Mutating a Minibinder Against a Bacterial UspA Domain-Containing Protein

The target is a bacterial UspA domain-containing protein.

Target sequence: MATLLYPTRGGDTTYRNQDRACDLAKELGADILLLYVGNVHFLDHIAGPVHVEVLQKELDEMAEFLLAVAEERVQKSGVKAKRLIKHGGFREALKETIQEFGVSAVVLGRPAHDTALTTIEYISNIAKSIPAELNIESFVVHEGQIVEHYQPSTTENTE

Starting binder sequence: DEDDPARKLEVKFILFLRAVGKNSRDGKSIEEYKAEVLEAIEQIDFTSEEGKQLKDFILDILLNLE

Co-folded model of the target and the binder:
């Protein structure tokens, strides 16, 4: 059984894109792996009044709740789902998950607008890099529509 | 220090996370919790790179982007 990776924070605002990922999973004969990536260890430098371990725990608890609700929605649509929380950098967590679970496709949500940490260009660049680095296809979804799609090149396999 | 702006921001952010994740609200909407975090951010003059990174991280979460 193939596995489609959908990184998400969960929550109602993500469900249009999640539902499109479910449609893709059905088309590809895949289960869905819902992934939340969170990392607060960059805060170690401003220790003192900020309690990094408490903050990480609270983020993980929120993520578990939101992903559990998202997983139930995916399963109700007829797709097998699992959820996973990882810490660390987003690109590294994607790579580790793709390799560990034998992921065959990745679906990334496009942000509604740029933040300092997450931009439309950042997501697009990750999507472009995945086929070359990991030999799987990637999709970017926005408002429930596939807006970018990248596939591995057959010529890359001659090496 | 209870009056440290960074501690106040941390507390407001934790309350927001709990409102979202545990559906534990005290007569407030999610938007009201979010506004309180934003207000706490406005009370801080972020002068260090680490402080700016904290602000960026919190804003990224609040805006609920993928």
């Amino acid at each position: 059984m193939a596995t489609l990776l959908y990184p998400t924070r969960g929550g109602d605002t993500t469900y249009r894109n999640q539902d499109r990922a479910c449609d893709l999973a059905k088309e590809l004969g895949a289960d869905i792996l819902l992934l939340y990536v969170g990392n607060v260890h960059f805060l170690d430098h401003i220790a003192g009044p900020v309690h990094v371990e408490v903050l990480q725990k609270e983020l993980d608890e929120m993520a578990e709740f939101l992903l559990a609700v998202a997983e139930e929605r995916v399963q109700k649509s007829g797709v097998k789902a699992k959820r996973l929380i990882k810490h660390g950098g987003f690109r590294e967590a994607l790579k580790e998950t793709i390799q560990e679970f034998g992921v065959s496709a990745v679906v990334l949500g496009r942000p509604a607008h740029d933040t300092a940490l997450t931009t439309i260009e950042y997501i697009s660049n990750i999507a472009k890099s995945i086929p070359a680095e990991l030999n799987i296809e990637s999709f970017v979804v926005h408002e429930g529509q596939i807006v970018e799609h990248y596939q591995p090149s057959t010529t890359e396999n001659t090496e | 220090d209870e009056d440290d702006p960074a501690r106040k921001l941390e507390v407001k952010f934790i309350l927001f996370l709990r409102a979202v994740g545990k559906n534990s609200r005290d007569g407030k909407s999610i938007e009201e919790y979010k506004a309180e975090v934003l207000e706490a951010i406005e009370q801080i003059d972020f002068t260090s790179e680490e402080g700016k990174q904290l602000k960026d991280f919190i804003l990224d979460i609040l805006l609920n982007l993928e």

All structures here are computed, and whether a mutation strengthens, weakens or maintains binding is likewise predicted rather than measured.

The first mutant carries the binder mutations R18A, D60V and L63M, and by the model it is far less likely to bind than the starting design. Originally, R18 in helix 1 forms a salt bridge with target E58. In helix 3, D60 pairs with target R9 and hydrogen bonds to target T115 and T118, while L63 rests against target H113 and T115. The mutant cannot be placed reliably, but alanine and valine cannot form salt bridges, which plausibly explains the loss. The starting design remains the current lead.

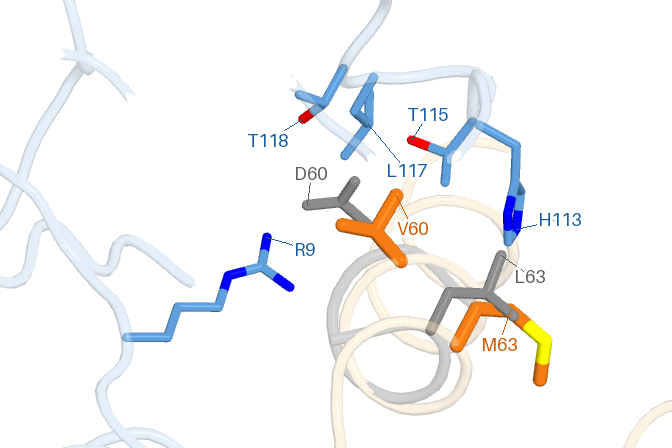
D60V and L63M are overlaid on the earlier pose near target R9, H113, T115 and T118, with old side chains gray, new ones orange and target residues blue. In every panel, a dashed line is a polar contact in that particular model; the text counts only contacts that most of the models share.

F57Y leaves predicted binding essentially unchanged. F57, in helix 3, lies against target F42 and L59, and tyrosine keeps both while also reaching target L43 and L117. This hydrophobic patch appears to accept either aromatic ring. The mutation is not retained.

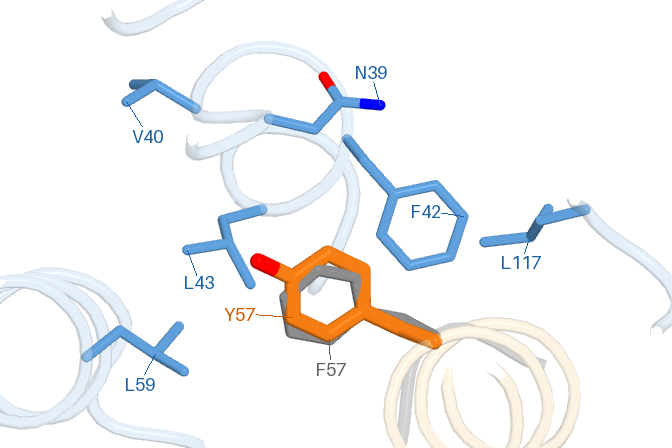
F57Y is shown with target F42, L43, L59 and L117.

Together, R18S, N64T and L65Y are predicted to diminish binding. Near the end of helix 3, T64 meets target R9 and Y65 meets target L66. However, the short serine gives up the salt bridge to target E58, and binder D60 loses hydrogen bonds to target R9 and T118. These polar losses probably outweigh the added packing.

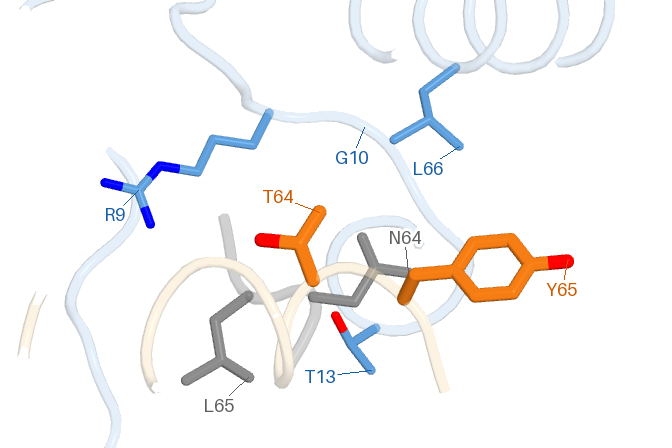
L65Y and N64T appear near target R9 and L66, with the old binder superimposed on the new pose.

A mutant combining D4R, I14H, D60L and E66L is predicted to destabilize the complex severely. In the current lead, D4 touches target P49, I14 lies against target E58, and the terminal E66 grazes target T14. No dependable pose emerges for the mutant. Leucine cannot reproduce the polar bonds of D60, making that mutation a likely contributor.

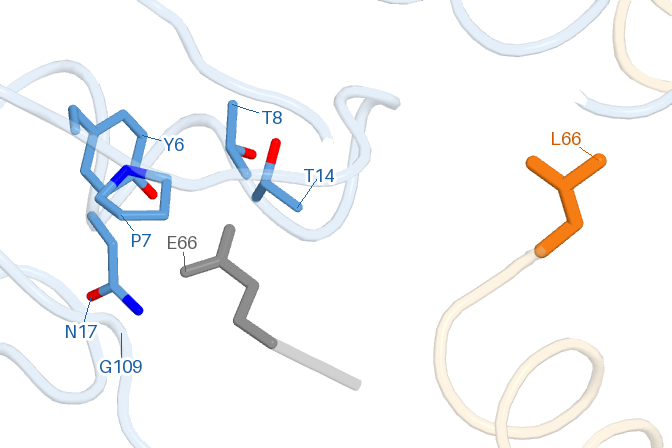
E66L is overlaid on the earlier pose near target T8, T14 and N17.

With E50R, N64D and E66R, the binder is less likely to bind, by the model. D64 gains a salt bridge to target R9, while both arginines only skim the target. Meanwhile, binder D60 loses its backbone hydrogen bond with target R9, its hydrogen bond to target T118 and its contact with target L117. The new charge pair may come at the expense of that network.

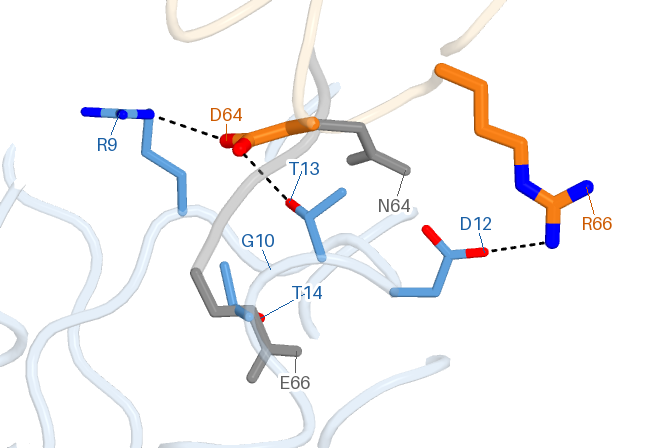
E66R and N64D appear near target R9, D12 and T14, with the old binder superimposed on the new pose.

The combination of D4E, R18T, V20L and L63Y is predicted to diminish binding. L20 and Y63 keep the partners of the residues they replace, but E4 loses hold of target P49. T18 offers target E58 a hydrogen bond in place of a salt bridge, perhaps a poorer match for this acidic side chain.

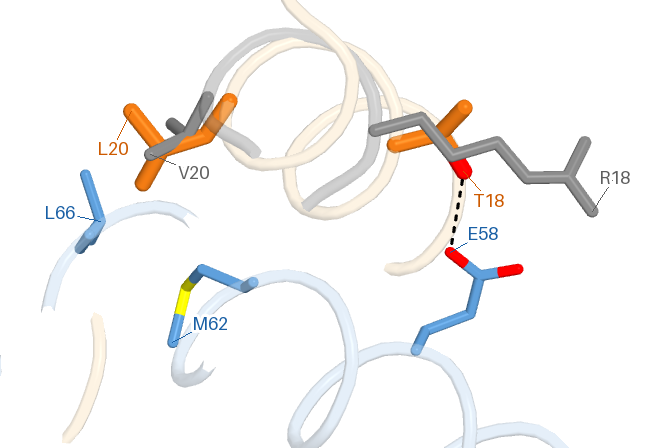
V20L and R18T are shown with target E58, M62 and L66.

E10M, F13L, L65Q and E66D are together predicted to destabilize the complex. E10, in helix 1, hydrogen bonds to both the backbone and side chain of target H51, whereas methionine merely leans on target L55. The smaller L13 no longer reaches target L59, Q65 and D66 make only glancing contacts, and binder D60 loses hydrogen bonds to target R9 and T115. The cost seems to be spread over both binding helices.

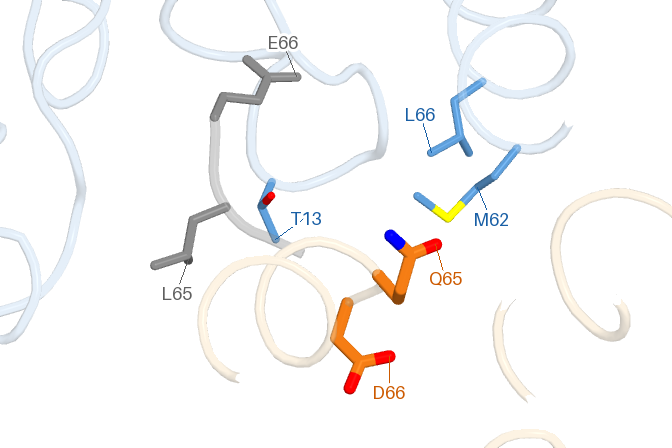
E66D and L65Q appear near target T13, M62 and L66, with the old binder superimposed on the new pose.

Introducing F13Y, L17A and F57A makes binding far less likely, by the model. All three original side chains converge on target L59, with target F42, L55 and M62 among their other partners. The mutant has no trustworthy placement, but the alanines presumably hollow out this hydrophobic cluster.

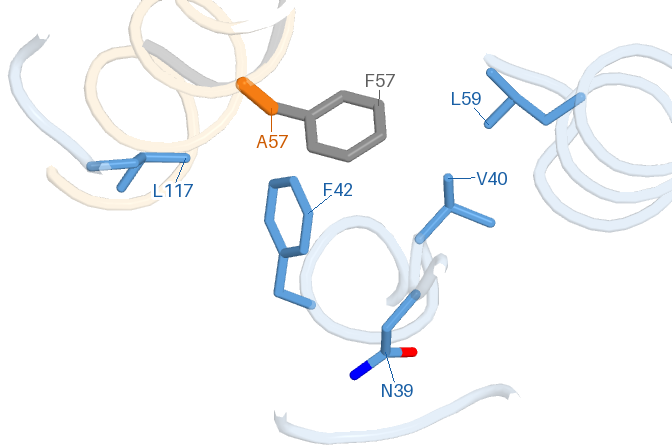
F57A is overlaid on the earlier pose near target F42, L59 and L117.

A6I, early in helix 1, is predicted to boost binding. Alanine only brushes target P49 and V50, and isoleucine makes no persistent target contact in this structure, so the contacts do not explain the gain. This mutant becomes the current lead.

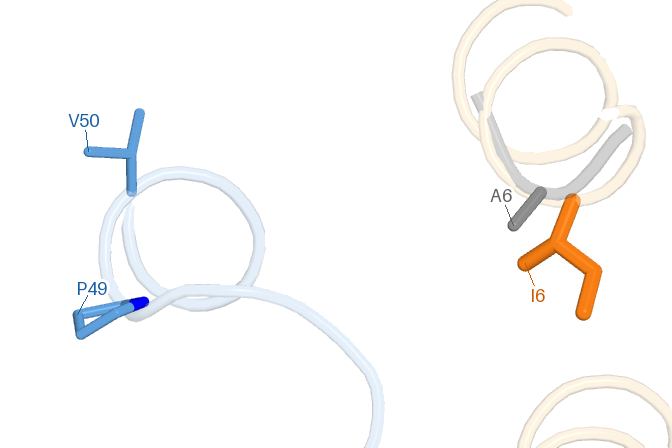
A6I is shown with target P49 and V50.

Adding L17M, G21R and E31A is predicted to stabilize the complex. M17 keeps leucine's contacts with target E58, L59 and M62. Where glycine scarcely reached the target, R21 forms salt bridges with target E58 and E61 and lies against target F65. A long, positively charged side chain suits acids beside an aromatic ring, so G21R is a plausible contributor, although it is not tested alone. A31, in helix 2, has no lasting target contact. All three mutations join A6I in the current lead.

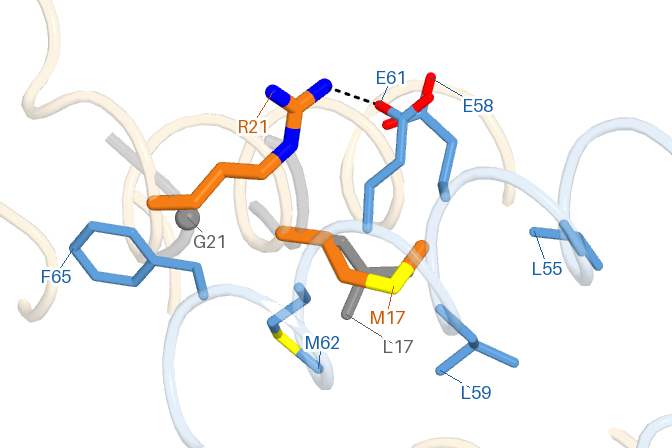
L17M and G21R are shown with target E58, L59, E61, M62 and F65.

The mutant bearing F13Y, Q53D, D60E and L65N is predicted to diminish binding sharply. E60 keeps the salt bridge to target R9 but loses the hydrogen bonds to target T115 and T118, suggesting that side-chain length matters here as well as charge. Y13, D53 and N65, each more polar than its predecessor, also loosen or lose contacts with target L55, F42 and M62, respectively.

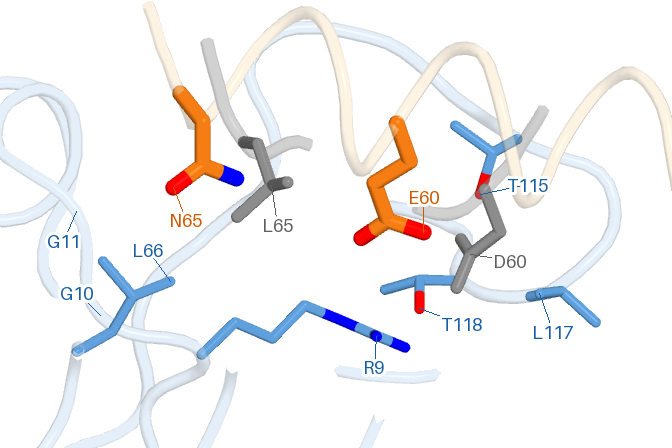
D60E and L65N are shown with target R9, L66, T115 and T118.

E10L, R18M and L59R leave the binder less likely to bind, by the model. L10 retains contact with target L55 but loses the hydrogen bonds to target H51, and M18 forfeits the salt bridge to target E58. Binder R59 finds no steady partner. Hydrophobic side chains appear to be poor substitutes at these polar sites on helix 1.

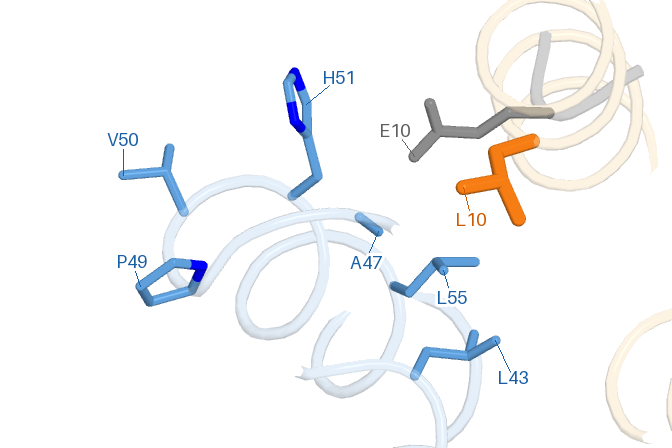
E10L is shown with target V50, H51 and L55.

With S24T, L54F and E66D, predicted binding stays about level. In helix 3, position 54 exchanges target L43 for target V50 and L55, trading one hydrophobic surface for another. D66 loses a backbone hydrogen bond to target T13, and the loop residue T24 does not engage the target. The current lead is unchanged.

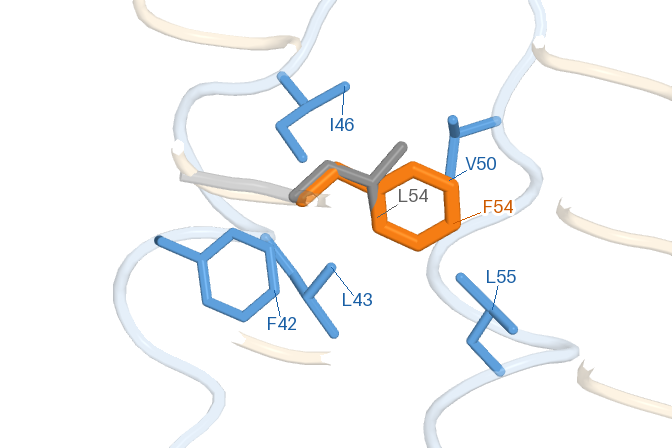
L54F is shown with target L43, V50 and L55.

E50Q, N64D and L65W have little net effect on the predicted stability of the complex. Q50 preserves contacts with target H45 and I46, D64 pairs with target R9, and position 65 shifts from target M62 to target L66. Hydrogen bonds from binder D60 to target T118 and from binder E66 to target T13 disappear, possibly offsetting the new salt bridge. These mutations are set aside.

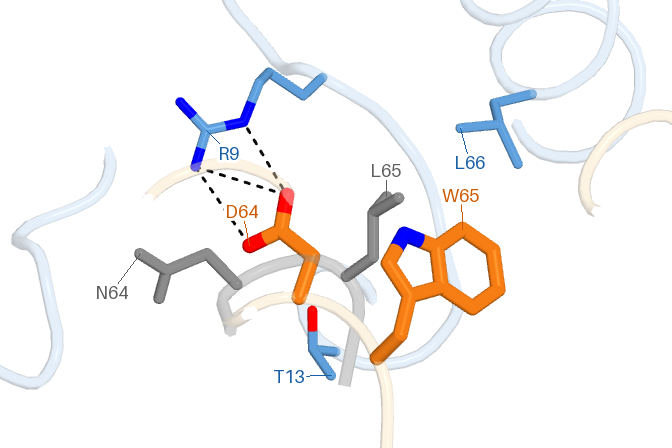
N64D and L65W appear near target R9, T13 and L66, with the old binder superimposed on the new pose.

Combining P5N, N23G, L54F and I58V makes the design more likely to bind, by the model. F54 again nestles against target V50 and L55, and binder D3 now touches target P49. The other mutated positions have no stable target contact before or after. Since L54F brought no net gain in its earlier combination, they may help by adjusting the binder's own conformation, but the contacts cannot settle this. All four enter the current lead.

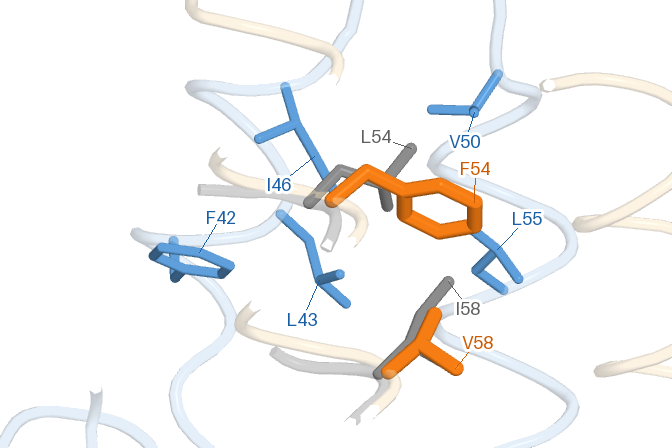
L54F and I58V are shown with target L43, I46, V50 and L55.

E50G, Q53A and E66D are predicted to leave binding much as it is. G50 makes a backbone-to-backbone hydrogen bond with target I46, and A53 sits against the same residue, while D66 loses a faint contact with target T13. Glycine's poor helix propensity may cancel any benefit, and the mutations are not kept.

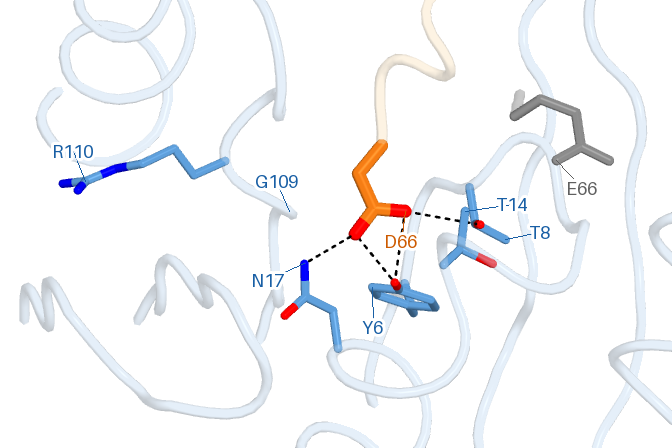
E66D appears near target T8, T14 and N17, with the old binder superimposed on the new pose.

The best design overall carries P5N, A6I, L17M, G21R, N23G, E31A, L54F and I58V. By the model, it is far more likely to bind than the starting design, and its interface is predicted with confidence.

Final binder sequence: DEDDNIRKLEVKFILFMRAVRKGSRDGKSIAEYKAEVLEAIEQIDFTSEEGKQFKDFVLDILLNLE

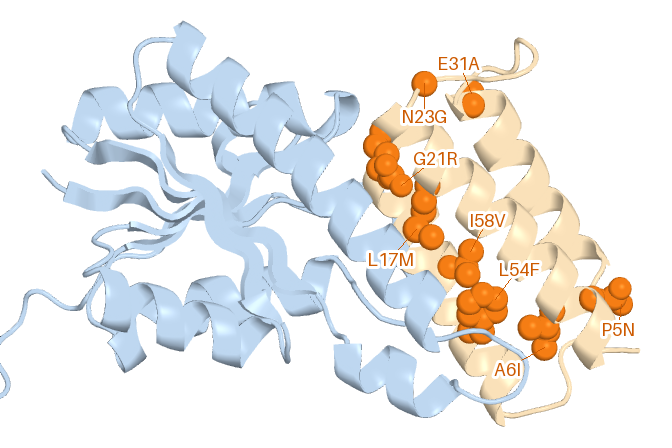
The whole final complex shows the target in pale blue and the binder in pale orange, with side chains that differ from the start as orange spheres.

For this target, the predictions favor a hydrophobic center supplied by binder helices 1 and 3. Binder F13, I14, M17, V20 and I61 cover target L55, L59, M62 and L66, while binder F54 and F57 extend the cluster to target F42, L43 and V50. Position 57 accepts phenylalanine or tyrosine. Isoleucine is preferred over alanine at position 6 for unclear reasons, although it does touch target P49 in the final complex.

Around that center, the predictions favor well-matched polar side chains: glutamate at binder position 10 for target H51, arginines at 18 and 21 for the acidic patch of target E58 and E61, and aspartate at 60 for target R9, T115 and T118. Every mutant that replaces binder E10, F13, R18 or D60 fares worse, and far worse in the case of D60, although none of these positions is changed alone. The predictions thus argue against removing these polar anchors, trimming the hydrophobic center to alanine, or adding contacts near the binder's C-terminus at the cost of the hydrogen bonds made by D60.